# Designing a minibinder against ribosomal protein uL29

The target is bacterial large ribosomal subunit protein uL29.

Target sequence: MADNGINETPTSELLIQLEENEEALQNLIFQKSMQQLEDLSQIKKVKKKISRIKTIIHEKELNIEMESDN

Starting binder, the first reference: SRRRRRRIRRNLRKARKIGRRFMRQAKSVDQLRRVRRTAYDRLPDLEEEVAEADDDDDDDILREIRAVRREFDELFEEILRRLRQ

In silico complex, binder last:
């Protein structure tokens, strides 16, 4: 499969990063609810990071399945 | 499954920790109400994940979720009293 930046980070580490970013997103949402979030773009940035991590995990799962079919 | 239950409990602990932290940071009744509502909205998502699990241990998790909800209500009352002083 094409090399699209899926690399040396193992899936278990990506899952940890996903959890940390989801927690960070929750903190930002709470800060917004308290009117303490000055930079609302941080919510968008964390959401994009979460989406990228999920995509990488999904692509790694597909690559594993393709290798098993060999 | 055991992995799903472990994830649900971990997420419940995070929701509790974060919700309590922000309730303590509230400086007005309006902020306190917004924080509690935000925390409260996250609990139904966890209850839905429990309902997808077909396991007898689900009663314990539901009990834990209700306990966190009660804890939020108690903390809300405590902080409300402090803000009104």
């Amino acid at each position: 499969m094409a090399d699209n930046g899926i690399n040396e980070t193992p899936t278990s580490e990506l899952l940890i990063q996903l959890e940390e970013n989801e927690e960070a997103l929750q903190n930002l949402i709470f800060q917004k609810s308290m009117q303490q979030l000055e930079d609302l773009s941080q919510i968008k940035k964390v959401k994009k990071k979460i989406s990228r991590i999920k995509t990488i995990i999904h692509e790694k799962e597909l690559n594993i399945e393709m290798e098993s079919d060999n | 499954s055991r992995r799903r239950r472990r994830r649900i409990r971990r997420n419940l602990r995070k929701a509790r920790k974060i919700g309590r932290r922000f309730m303590r940071q509230a400086k007005s009744v309006d902020q306190l109400r917004r924080v509690r509502r935000t925390a409260y909205d996250r609990l139904p998502d966890l209850e839905e994940e429990v309902a997808e699990a077909d396991d007898d241990d689900d009663d314990d998790i539901l009990r834990e979720i209700r306990a966190v909800r009660r804890e939020f209500d108690e903390l809300f009352e405590e902080i409300l009293r402090r803000l009104r002083q």

Nothing here rests on measurement; every structure and every effect is a prediction.

## Round 1

Problem: True or false: relative to the reference, Gln31→His/Arg34→Glu would favor binding.

Solution: False; it is predicted to disfavor binding. Both swaps lie in the binder's second helix. Neither design docks reliably, so contacts cannot explain the loss.

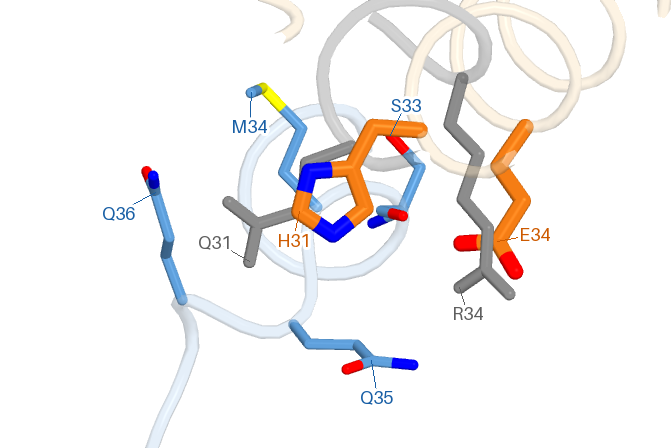
Gln31→His/Arg34→Glu, with old side chains gray, new ones orange, and target Ser33, Met34, Gln35 and Gln36 blue. The close-ups each come from a single predicted structure, whose polar contacts are dashed; the text goes by what most predictions agree on, which may be fewer bonds.

## Round 2

Problem: Is the Arg34→Tyr/Ala39→Pro variant a stronger binder?

Solution: No, it is modelled as weaker. Its placement is uncertain too. Proline may disrupt the binder's second helix, but its effect cannot be separated from the tyrosine's.

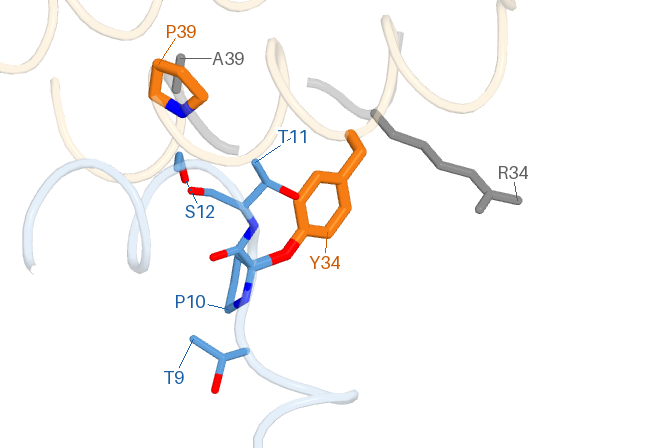
Arg34→Tyr/Ala39→Pro near target Thr9 to Ser12, with the old binder overlaid on the new pose.

## Round 3

Problem: Which direction does affinity move with Lys17→Arg/Val35→Met?

Solution: Downward, by prediction. The binder keeps a positive charge in its first helix and gains a longer hydrophobic side chain in its second. Without a dependable pose, the cause stays open.

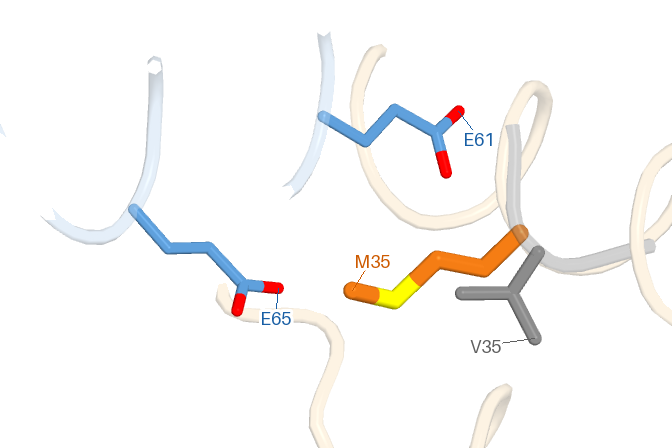
Val35→Met near target Glu61 and Glu65, with the old binder overlaid on the new pose.

## Round 4

Problem: Suppose Ala39→Ile is introduced into the binder. What happens to binding?

Solution: Little change is predicted. Extra hydrophobic bulk in the second helix leaves the docking unresolved, and the reference keeps alanine.

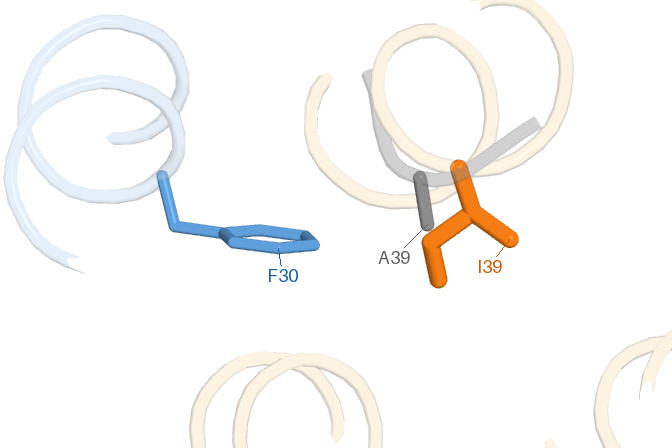
Ala39→Ile near target Phe30, with the old binder overlaid on the new pose.

## Round 5

Problem: True or false: Gln31→Leu would favor binding.

Solution: False; computed binding weakens. A polar amide in the binder's second helix gives way to a hydrocarbon, with no trustworthy contacts to show why that hurts.

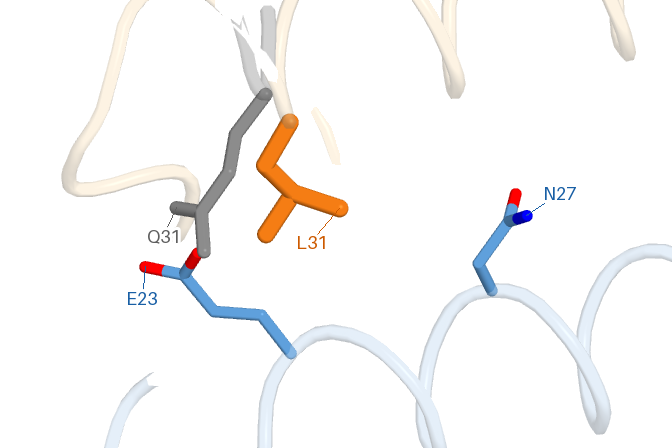
Gln31→Leu near target Glu23 and Asn27, with the old binder overlaid on the new pose.

## Round 6

Problem: Is the Phe22→Tyr variant a stronger binder?

Solution: No, it is expected to bind about as well, and the reference stands. This first-helix position seems to tolerate a hydroxyl on its ring, though the binding geometry remains unclear.

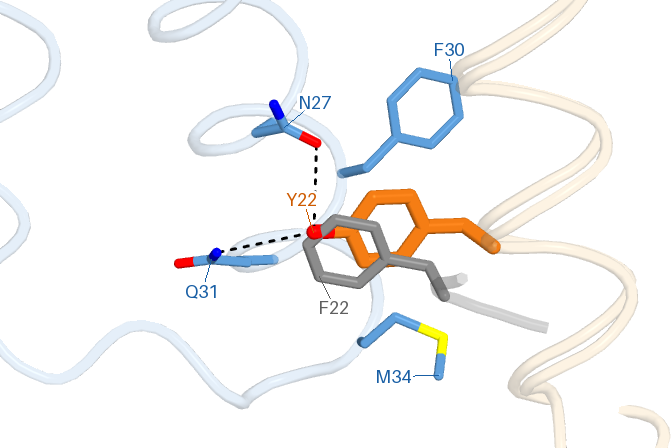
Phe22→Tyr with target Asn27, Phe30, Gln31 and Met34.

## Round 7

Problem: Which way does affinity move with Ala26→Val/Gln31→Phe?

Solution: Predicted affinity falls. The swaps add hydrophobic bulk to a binder loop and the second helix. No settled pose emerges, and neither swap can be singled out.

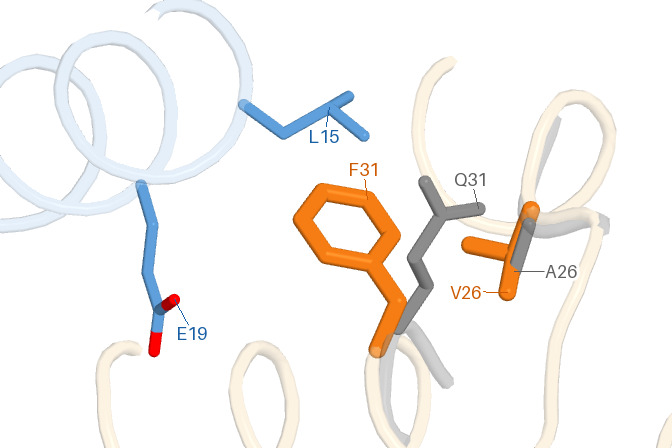
Ala26→Val/Gln31→Phe near target Leu15 and Glu19, with the old binder overlaid on the new pose.

## Round 8

Problem: Suppose the binder carries Thr38→Asn. What happens to binding?

Solution: It is expected to weaken. This second-helix position stays polar but loses threonine's methyl and hydroxyl groups. The docking is too uncertain to say what matters.

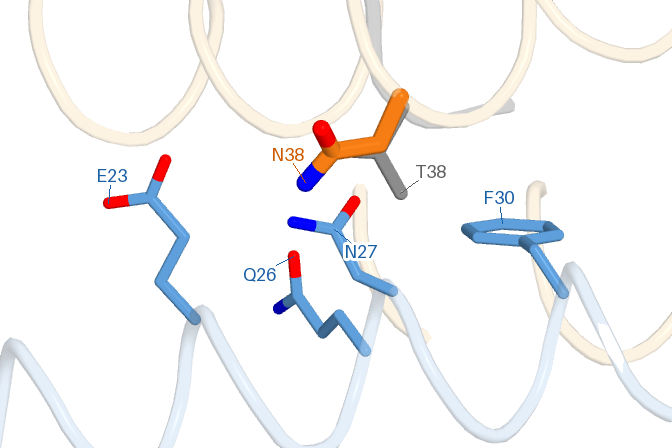
Thr38→Asn near target Glu23, Gln26, Asn27 and Phe30, with the old binder overlaid on the new pose.

## Round 9

Problem: True or false: Phe22→Leu would favor binding.

Solution: False; modelled binding declines. Reliable contacts are again lacking, but since tyrosine is tolerated here, binder position 22 may prefer an aromatic ring.

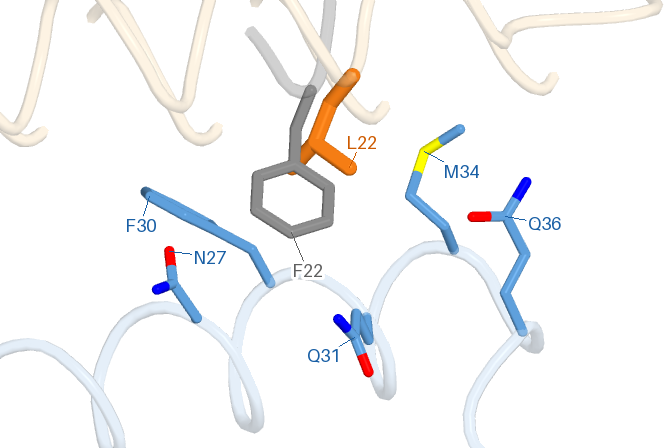
Phe22→Leu with target Asn27, Phe30, Gln31 and Met34.

## Round 10

Problem: Is the Arg3→Trp/Lys14→Tyr variant a stronger binder?

Solution: Yes, it is predicted to be stronger, and it replaces the starting design as the reference. A well-defined pose now appears. In the binder's first helix, Trp3 rests against target Leu15 and Ile57 and hydrogen-bonds to Glu61, while Tyr14 lies against target Glu23 and Gln26. Broad, rigid rings may anchor the helix better than flexible charged chains, though neither swap is tested alone.

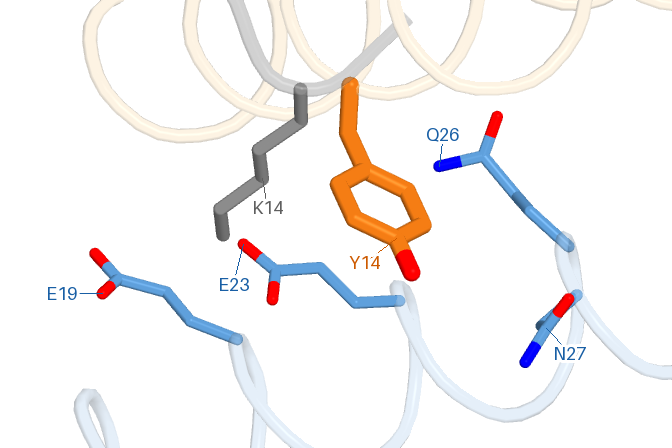
Lys14→Tyr with target Glu19, Glu23, Gln26 and Asn27.

## Round 11

Problem: Which direction does affinity move with Gln31→Tyr/Arg34→Lys?

Solution: Downward, as computed. In the reference, binder Gln31 touches target Met34, and binder Arg34 hydrogen-bonds to the backbone of target Ser33. The variant no longer docks reliably, perhaps because these second-helix contacts are disturbed.

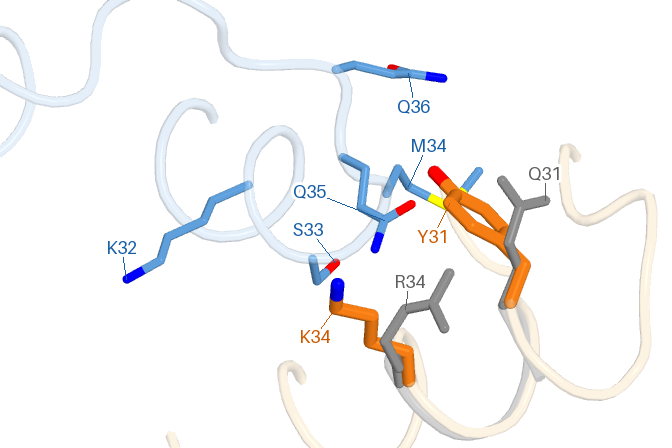
Gln31→Tyr/Arg34→Lys near target Lys32 to Gln36, with the variant overlaid on the reference pose.

## Round 12

Problem: Suppose Tyr14→Leu/Arg34→Ser is introduced. What happens to binding?

Solution: Predicted binding changes little, so the reference stays. Binder Leu14 keeps tyrosine's contact with target Glu23 but not Gln26, and binder Ser34 preserves the hydrogen bond to target Ser33's backbone. Elsewhere, binder Arg10 gains a hydrogen bond to target Glu19's backbone, while binder Arg42 loses one to target Gln26. These changes may offset each other.

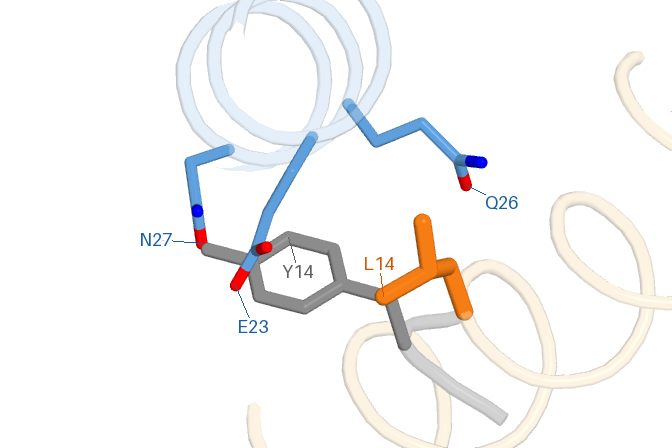
Tyr14→Leu with target Glu23, Gln26 and Asn27.

## Round 13

Problem: True or false: Ala15→Val/Val35→Gly would favor binding.

Solution: False; weaker binding is predicted, and the pose becomes uncertain. In the reference, binder Ala15 only grazes target Gln26, while binder Val35 nestles against target Phe30 and Met34. Glycine removes that side chain and may loosen the second helix; the new valine could also crowd the first helix's interface.

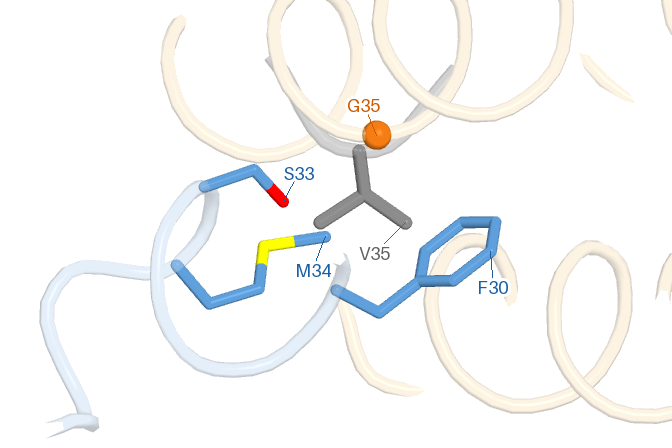
Val35→Gly with target Phe30, Ser33 and Met34.

## Round 14

Problem: Is the Arg10→Ile variant a stronger binder?

Solution: No, it is modelled as weaker, with no dependable placement. Arg10, in the binder's first helix, lies against target Glu19 and forms salt bridges with it and Glu23. Isoleucine offers neither charge nor side-chain hydrogen bonds, suggesting that this acidic patch needs a polar partner.

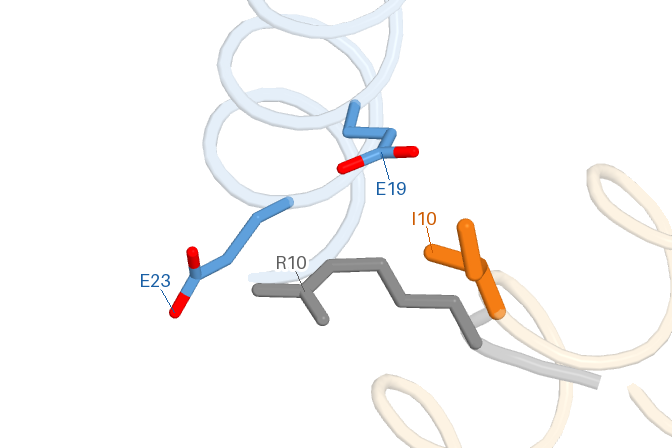
Arg10→Ile with target Glu19 and Glu23.

## Round 15

Problem: Which way does affinity move with Arg42→Leu?

Solution: Predicted affinity rises, and the swap joins the reference. In the binder's second helix, arginine's hydrogen bond to target Gln26 gives way to leucine packing against target Gln26, Ile29 and Phe30. The backbones of binder Asn11 and Ala15 now hydrogen-bond to that glutamine. The benefit plausibly comes from covering a hydrophobic patch while its polar neighbor finds new partners.

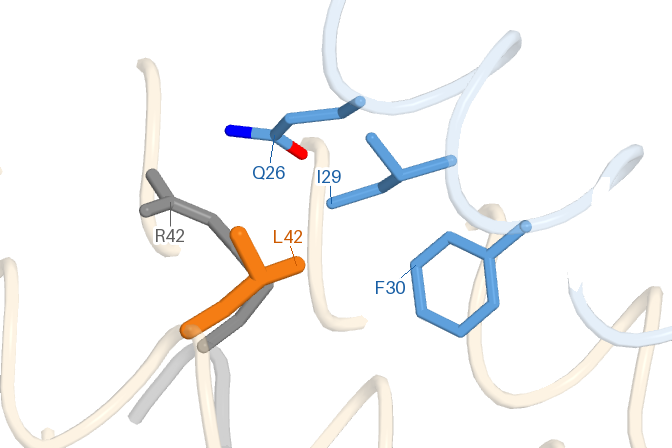
Arg42→Leu with target Gln26, Ile29 and Phe30.

## Round 16

Problem: Suppose the binder takes Arg10→His/Arg34→Asn. What happens to binding?

Solution: It is expected to improve, and both swaps carry forward. Binder His10 gives up arginine's salt bridges but still touches target Glu19 and hydrogen-bonds to Glu23. Binder Asn34 stays against target Ser33, losing the backbone hydrogen bond and a contact with target Gln35. These contacts do not explain the gain, but they suggest that salt bridges at binder position 10 are dispensable.

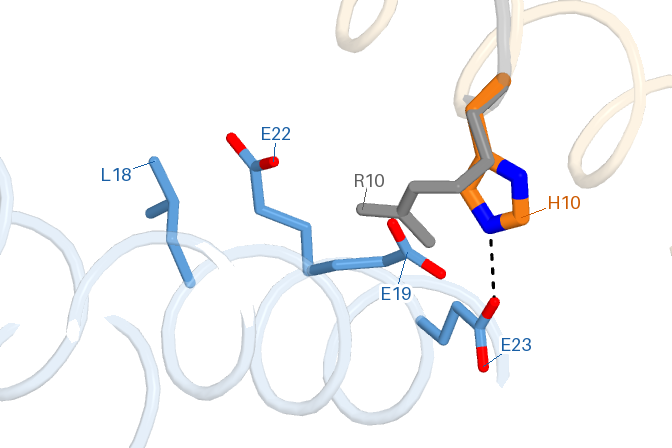
Arg10→His with target Leu18, Glu19, Glu22 and Glu23.

## Round 17

Problem: True or false: relative to the reference, His10→Lys/Phe22→Ser would favor binding.

Solution: False; it is predicted to disfavor binding. Binder Lys10 gains a salt bridge with target Glu19 but drops the hydrogen bond to Glu23. Binder Phe22 spans target Phe30, Gln31 and Met34, whereas serine reaches only Met34. Binder Gln31 adds a hydrogen bond to that methionine's backbone. Lost aromatic packing is a plausible cause, consistent with round 9, though lysine may contribute.

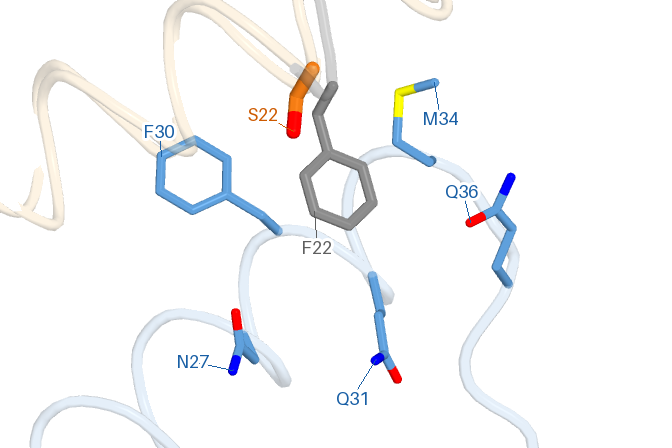
Phe22→Ser with target Asn27, Phe30, Gln31 and Met34.

## Round 18

Problem: Is the Pro44→Asp variant a stronger binder?

Solution: Yes, it is computed to be stronger and becomes the reference. Neither residue touches the target consistently, so contacts offer no explanation. Removing proline, which lacks a backbone amide hydrogen, may steady the binder's second helix.

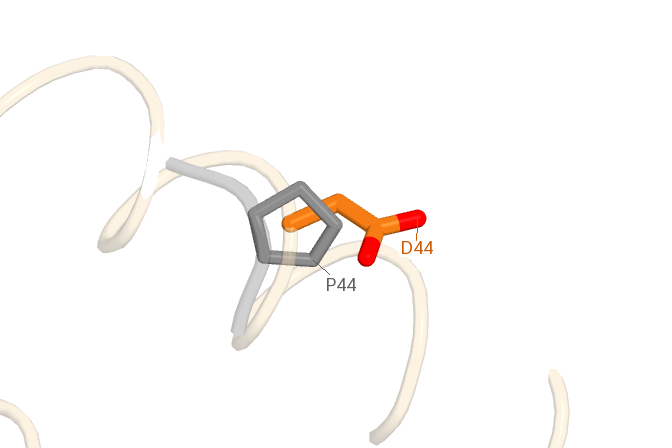
Pro44→Asp, with no target residue near enough to draw.

## What this target wants

The best design is that of round 18, carrying Arg3→Trp/Arg10→His/Lys14→Tyr/Arg34→Asn/Arg42→Leu/Pro44→Asp. It is predicted to bind far better than the start, with a confidently modelled interface.

Final binder: SRWRRRRIRHNLRYARKIGRRFMRQAKSVDQLRNVRRTAYDLLDDLEEEVAEADDDDDDDILREIRAVRREFDELFEEILRRLRQ

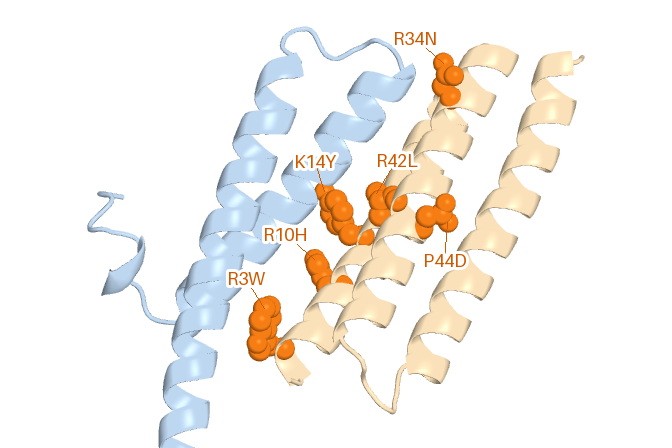
The final complex, with the target pale blue, the binder pale orange and side chains changed from the start as orange spheres.

Along the binder's first helix, the predictions favor aromatic side chains mixed with polar ones. Trp3 covers target Leu15 and Ile57, and Phe22 covers target Phe30, Gln31 and Met34. Tyr14 meets target Glu23, Gln26 and Asn27, although leucine does about as well when paired with Arg34→Ser. Binder position 10 suits a hydrogen-bonding residue facing target Glu19 and Glu23. Binder Arg4 and Arg7, never varied, form salt bridges with target Glu61 and Glu22, respectively.

Around target Phe30, the predictions favor a largely hydrophobic cluster from both helices: binder Ile18, Phe22, Val35, Thr38, Ala39 and Leu42. Away from the interface, they prefer aspartate to proline at binder position 44.

They argue against isoleucine at binder position 10, leucine at 22 or 31, and asparagine at 38. Glycine at 35, proline at 39 and aromatic residues at 31 also look unfavorable, though that evidence comes only from paired swaps.